# Nanobody design against a RelE/ParE family toxin

## The site

A binder at this helical site must cover exposed leucine, valine and tryptophan side chains while also accommodating the charged and polar groups among them. Burying the greasy surface is generally favorable, but any polar group buried along with it needs a partner to replace the water it loses. The target is a type II toxin-antitoxin system RelE/ParE family toxin from Rhizobium rhizogenes, and the binder is a nanobody.

Target sequence: MERHIGTHARRSIAPRRGGEQLGSCSNNAAFPYRAYRADLEKIVGYIAQNNLTAALAMWDEIEAQVERLRDFPHSGRIGRLPGTRELVVTRTSFLVVYRVEDNIELIRVLHGAQQWPPVDSE

Starting nanobody: EVQLQASGGGLVQPGGSLRLSCAASGINVRYVLTSWYRQAPGKQREVVATIFRDGSTNYQDSVEGRFTISRDMAKNTVYLQMNSLKPEDTAVYFCNALYFGRRATEYWGQGTQVTVSS

The two are predicted to dock like this:
């Protein structure tokens, strides 16, 4: 069951997770949205069905490449959704959609052929 | 220390049912991806069913409709209900948990034998 996107797109791209402060930061520059984490868990879980070792390596590789955004926040290309950037995850077919604010906000993980941004919620 | 304890295997006739349990300690089933794997003699270990952190599930084609993975967060336990069992379901079944932090970490339980035969 999908989420409703309001008619005015008021919540098309969610604000910071939970809306609360960047809390206790173990001083991470990156703040993952719930949808980002869910995307990534599904991707890795799907891969694990056929190759658990590759799935674990995929998780570690994506986390490592995303970590580099702390030092190079503008290294991703200008994103299709205004205000965002897209990190092409090298050696994979995935893209990380993110935004540079006070911190790096990790919004979604997309397969390269996946439609983005969403057009309608029906 | 993290520990997954699989149990509930046994001998059953074709068409019968069993429920496997994977009791976790040292980790919380709410925050991990949990899968049941099985391995028949001479075959590679294969995933049978997965329950994701958000509660959604995925099944190997050969068991979909017959097996159901579920979890009880109060008991910190993941279950595999196996119905309409067939001889080809005979295998050692293992539970596996994946924790996705900065690095992915895997945990395995000991196997429990399921034998389906007349």
């Amino acid at each position: 069951m999908e989420r409703h996107i309001g008619t005015h797109a008021r919540r098309s791209i969610a604000p910071r997770r939970g809306g609360e402060q960047l809390g206790s930061c173990s001083n991470n520059a990156a703040f993952p949205y719930r949808a980002y984490r869910a995307d990534l868990e599904k991707i890795v879980g799907y891969i694990a069905q056929n190759n658990l070792t590759a799935a674990l390596a995929m998780w570690d590789e994506i986390e490592a490449q995303v970590e580099r955004l702390r030092d190079f926040p503008h290294s991703g290309r200008i994103g299709r959704l205004p205000g965002t950037r897209e990190l092409v995850v090298t050696r994979t077919s995935f893209l990380v959609v993110y935004r540079v604010e006070d911190n790096i906000e990790l919004i979604r993980v997309l397969h390269g052929a996946q439609q983005w941004p969403p057009v309608d919620s029906e | 220390e993290v520990q997954l304890q699989a149990s509930g295997g046994g001998l059953v006739q074709p068409g019968g049912s069993l429920r496997l349990s994977c009791a976790a300690s040292g980790i919380n089933v709410r925050y991990v991806l949990t899968s049941w794997y099985r391995q028949a003699p001479g075959k590679q270990r294969e995933v049978v069913a997965t329950i994701f952190r958000d509660g959604s599930t995925n099944y190997q084609d050969s068991v979909e409709g017959r097996f159901t993975i579920s979890r009880d967060m109060a008991k910190n336990t993941v279950y595999l209900q196996m119905n309409s069992l067939k001889p080809e379901d005979t295998a050692v079944y293992f539970c596996n948990a994946l924790y996705f932090g900065r690095r992915a970490t895997e945990y395995w339980g000991q196997g429990t034998q399921v034998t389906v035969s007349s």

All structures and outcomes here are computed, with each effect inferred by comparing predicted interfaces and none measured. Numbering runs sequentially along each chain, without an antibody numbering scheme.

Initially, the binder's CDR2 faces target E41, K42, G45 and Q49, while CDR3 lies along V44, L52, L56, W59 and D60. Each candidate is compared with the parent sequence, the best design up to that point. Substitutions always refer to the binder.

## CDR2 and CDR3 along the helices

The first candidate carries L33I and S56R, and its predicted binding is much weaker. In the parent, CDR1 residue L33 only grazes target E41 and G45, while S56 in CDR2 hydrogen-bonds to target K42. The candidate has no reliable pose. An arginine beside that lysine could be repelled, although L33I may also contribute.

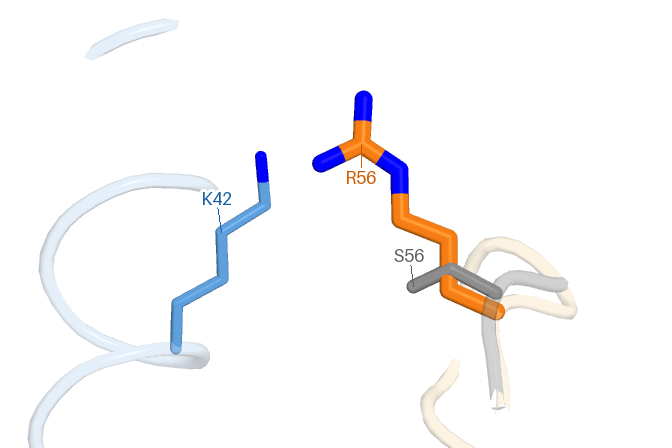
S56R beside target K42, with the old side chain gray, the new one orange and target residues blue. Here and below, any dashes link polar atoms that lie close in one sampled model; only those that persist from model to model count as bonds in the text.

F52N with L98M also weakens predicted binding greatly. The binder's F52, in CDR2, rests against target K42 and G45, and its L98, in CDR3, meets target L52. No dependable placement remains. Glycine leaves a flat patch on a helix that a ring can cover, and asparagine is probably too small and polar for the job.

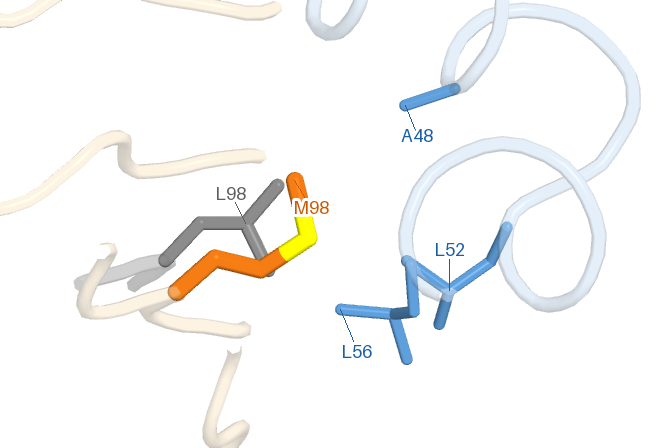
L98M with target A48, L52 and L56.

Pairing F52G with L98F gives far weaker predicted binding. Glycine removes the ring over target K42 and G45, while phenylalanine puts a rigid, larger group where leucine met target L52. With the pose uncertain, a gap at one position cannot be told from crowding at the other.

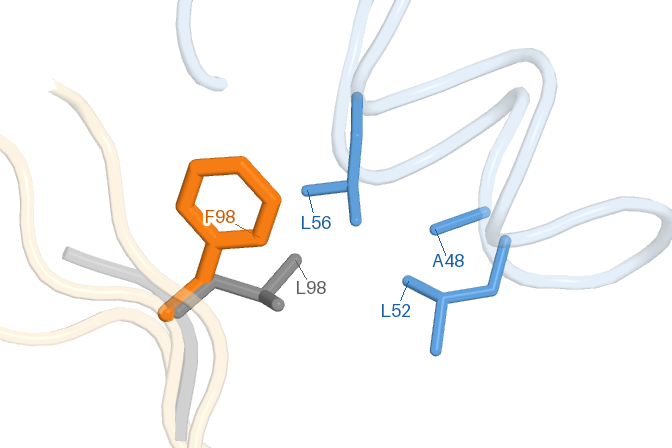
L98F near target A48, L52 and L56, with the variant laid onto the parent's pose.

Next come L98F, G101F and R103K, all in CDR3, and modelled binding is much weaker. In the parent, G101 makes a backbone hydrogen bond to target W59, and R103 packs and forms a salt bridge with target D60. No convincing complex emerges. Lysine keeps the charge, so the added rings are the likelier problem, by crowding the interface or restricting the loop.

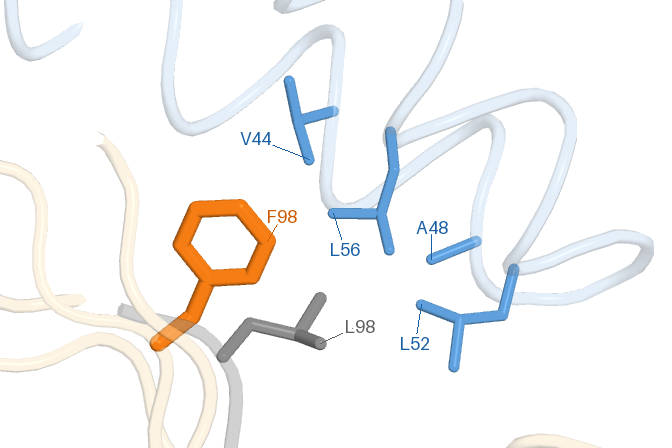
L98F among target V44, A48, L52 and L56.

Predicted binding is again far weaker with F52G and G101Y. The candidate gives up the packing on target K42 and G45, adds bulk where the loop backbone bonds to target W59, and cannot be placed with confidence. Either change could be responsible.

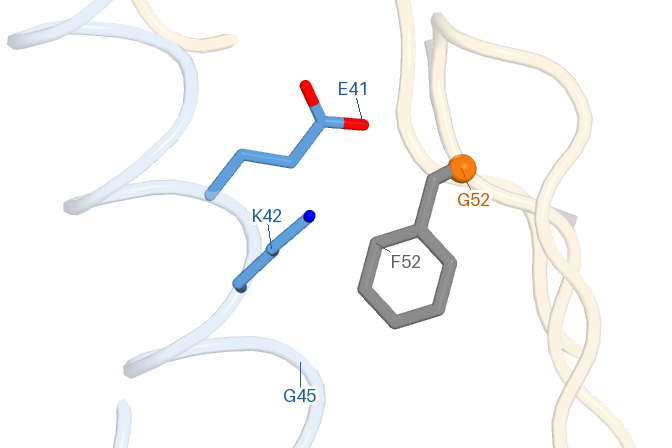
F52G opposite target E41, K42 and G45.

## The surface around target E41

F52Y together with L98I makes predicted binding stronger. The tyrosine keeps the packing on target K42 and G45 and extends it to E41, while isoleucine shifts position 98 from target L52 to L56. The binder's R53 gains a backbone hydrogen bond to target E41. Its F100 loses one to target R37, and its R102 no longer sits near the like-charged target R70. Both substitutions preserve side-chain character and plausibly refine the fit, though their shares are unknown. This becomes the parent sequence.

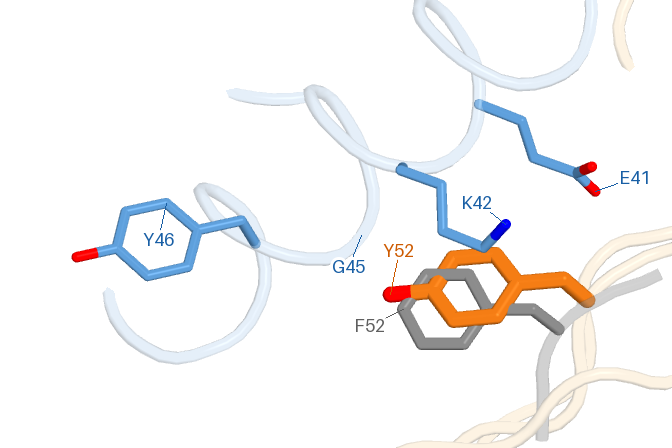
F52Y with target E41, K42, G45 and Y46.

With L33I, Y52F and R53T, predicted binding is weaker. Isoleucine packs on target E41 as leucine did, and phenylalanine covers the same residues as tyrosine. Threonine replaces the arginine's salt bridge and backbone hydrogen bond to E41 with a neutral hydrogen bond. The binder's F100 regains its bond to target R37, but its N58 loses one to target Q49. These polar changes may explain the decline, without singling out a substitution.

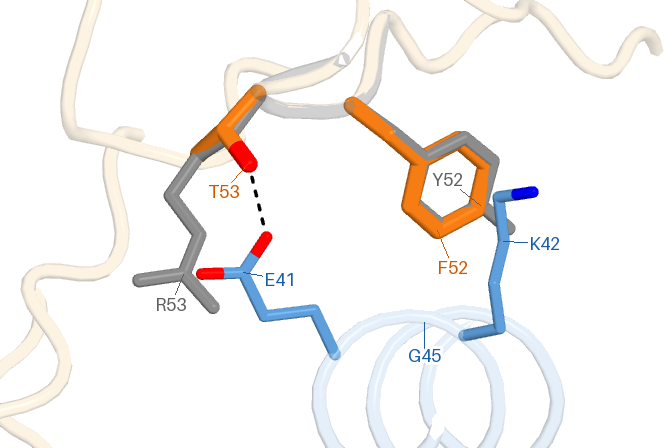
Y52F and R53T near target E41, K42 and G45, with the old binder laid onto the new pose.

## The leucine patch and the polar rim

The combination I98Q, R102Q and E106F leaves predicted binding far weaker. The parent's I98 and E106 both lie against target L56, and its R102 forms a salt bridge with target E67. The candidate has no trustworthy pose. It places an amide at a greasy contact, removes a charge pair and adds a ring, any of which might unsettle CDR3.

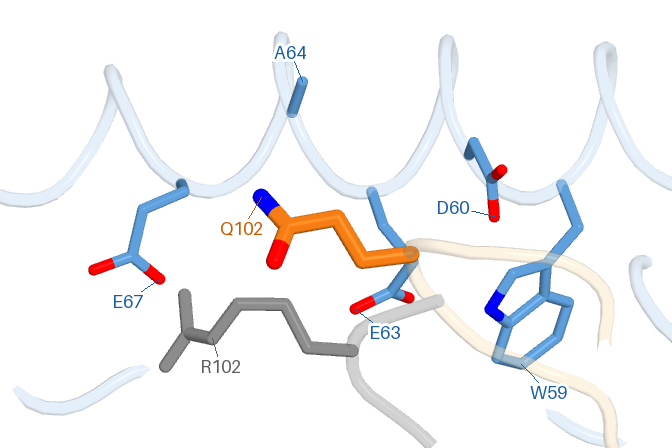
R102Q near target W59, D60, E63, A64 and E67, with the variant laid onto the parent's pose.

N58D and A104L bring a large drop in predicted binding strength. In CDR2, aspartate only brushes target Q49, to which asparagine hydrogen-bonded. In CDR3, leucine keeps alanine's packing on target L56 and W59 and reaches V44, but the backbone hydrogen bond to D60 disappears. The binder's I98 and E106 also lose their packing on L56, and its R103 loses packing on D60. This suggests that the larger side chain props the loop away from the helix.

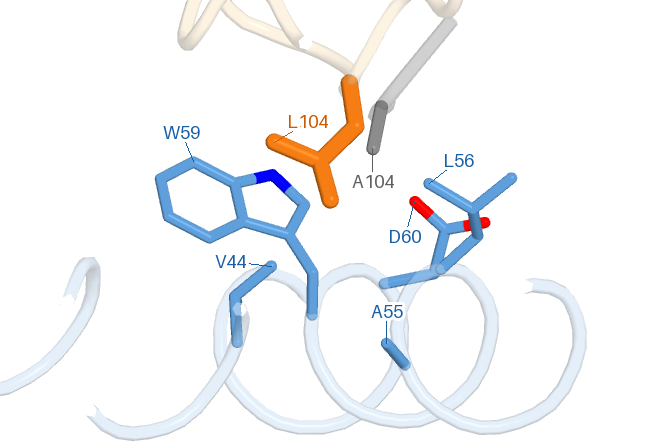
A104L among target V44, A55, L56, W59 and D60.

For L33H with S56M, computed binding is much weaker. The parent's L33 now packs on target E41, and its S56 still bonds to target K42. No reliable pose survives. Methionine lacks serine's hydroxyl, and histidine may fit poorly in the leucine's place.

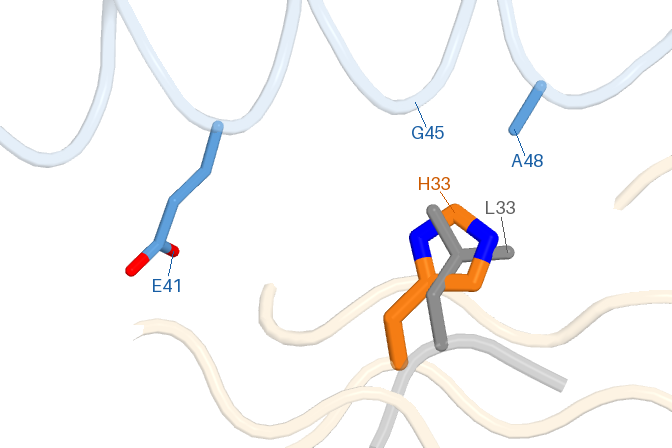
L33H near target E41, G45 and A48.

Combining N58D with I98M weakens predicted binding sharply. Methionine touches target V44 and L52 as well as the L56 that isoleucine covered, but aspartate trades the hydrogen bond to target Q49 for a glancing contact with K42. Broader packing is therefore no guarantee of improvement. Both N58D candidates lose the Q49 bond and fare poorly, which suggests that the amide matters.

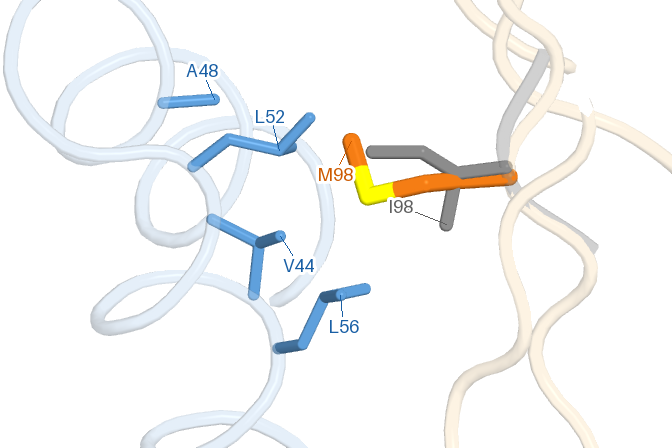
I98M with target V44, A48, L52 and L56.

## Contacts from target E41 to E67

Y52D and R102V yield far weaker predicted binding. The parent's ring over target E41, K42 and G45 becomes a carboxylate, and valine cannot make the arginine's salt bridge to target E67. The placement is uncertain, but lost packing and a negative charge beside E41 are plausible causes.

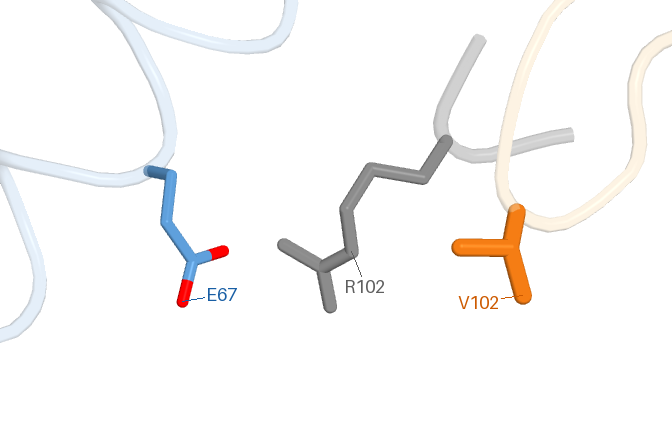
R102V and target E67, with the variant laid onto the parent's pose.

The candidate with R53N and A104R is predicted to bind much more weakly. Asparagine cannot keep the salt bridge to target E41, and arginine introduces a long, charged side chain where alanine nestles against target L56 and W59. No pose is dependable, but the result agrees with A104L in suggesting little room there.

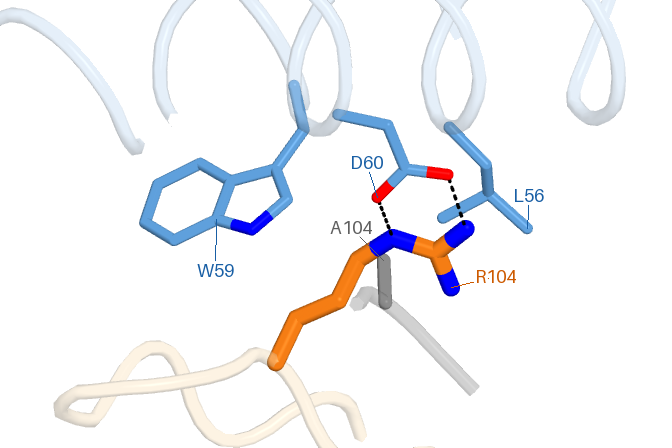
A104R beside target L56, W59 and D60.

Modelled binding is far weaker with Y52N, F100N and G101D. The parent's Y52 covers target E41, K42 and G45, its F100 packs on target E41, V44 and W59, and its G101 bonds to W59 through the backbone. The candidate finds no convincing placement, probably because small polar groups replace the rings in both loops.

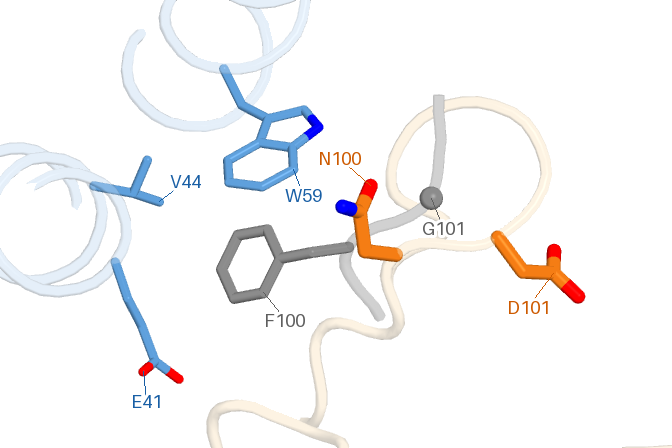
F100N and G101D near target E41, V44 and W59, with the variant laid onto the parent's pose.

Y52W, R53T and Y99R give stronger predicted binding. Tryptophan retains the packing on target E41, K42 and G45 and adds a hydrogen bond to the E41 backbone, for which its ring NH is a natural donor. Threonine packs on E41 and hydrogen-bonds to it, and the binder's F100 recovers its backbone bond to target R37. Position 99 in CDR3 has no steady target contact before or after, so the contacts leave its role unexplained. Having appeared in both a weaker and a stronger candidate, R53T seems tolerable in the right setting, and the salt bridge dispensable. All three substitutions enter the parent sequence.

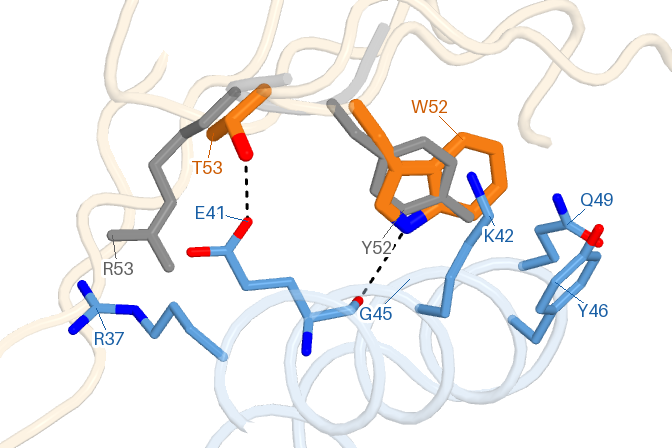
Y52W and R53T with target R37, E41, K42, G45, Y46 and Q49.

## CDR3 along target L56 and W59

With F100L and E106S, predicted binding is stronger. Leucine preserves the backbone hydrogen bond to target R37 and the packing on E41, V44 and W59, so no ring is required here. Serine, like the glutamate before it, lies against target L52 and L56. Framework residue Y37 of the binder gains a hydrogen bond to the backbone of target A48. Smaller side chains, and the removal of a charge beside the leucines, may let the binder seat better. Both substitutions are carried forward.

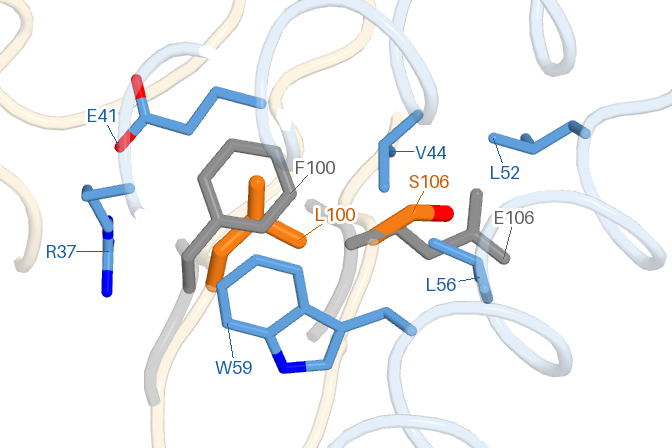
F100L and E106S with target R37, E41, V44, L52, L56 and W59.

T53H, R102Y and S106K make predicted binding much weaker. In the parent, T53 hydrogen-bonds to target E41, S106 meets target L52 and L56, and R102 now only skims target W59, D60 and E63. The candidate cannot be placed reliably. Lysine returns a long, charged side chain to the leucine patch, though either new ring could also interfere.

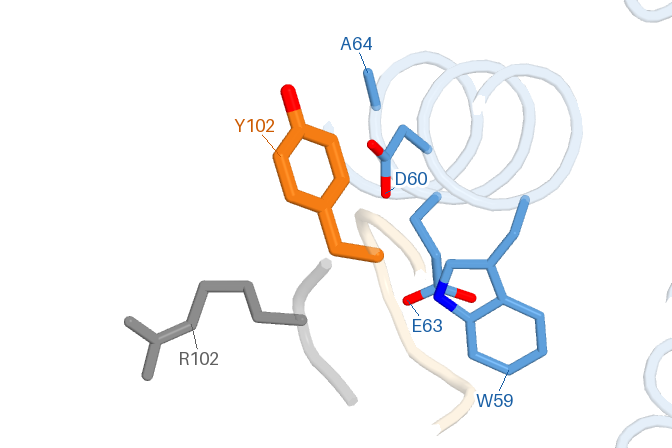
R102Y near target W59, D60, E63 and A64, with the variant laid onto the parent's pose.

## The whole interface

The best design carries F52W, R53T, L98I, Y99R, F100L and E106S relative to the start. Its predicted binding is far stronger, and its interface is modelled with confidence.

Final nanobody: EVQLQASGGGLVQPGGSLRLSCAASGINVRYVLTSWYRQAPGKQREVVATIWTDGSTNYQDSVEGRFTISRDMAKNTVYLQMNSLKPEDTAVYFCNAIRLGRRATSYWGQGTQVTVSS

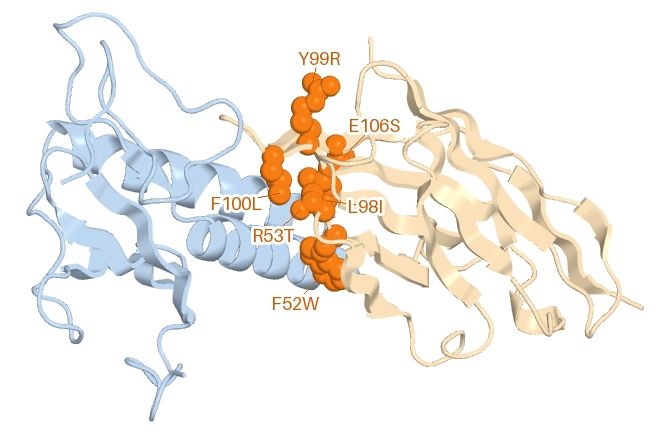
The final complex, with the target pale blue, the binder pale orange and side chains that differ from the start as orange spheres.

## What the target wants

The predictions favor an aromatic residue at binder position 52, over target E41, K42, G45 and Y46, with tryptophan in the best design. Around it, the binder's T53 bonds to target E41, D54 and S56 engage K42, and N58 bonds to Q49.

In CDR3, they favor aliphatic side chains at 98 and 100, covering target V44, L52, L56 and W59. Small residues suit 101 and 104, whose backbones bond to target W59 and D60, and a small neutral one suits 106. The binder's framework completes the interface, with Y37 at target A48, V47 at Q49 and W108 at L52.

The changes to avoid are small or acidic residues at binder position 52, long side chains at 56, aspartate at 58, polar amides at 98 or 100, and bulk at 101 or 104. Every substitution was tested alongside others, so these preferences are inferred from combinations.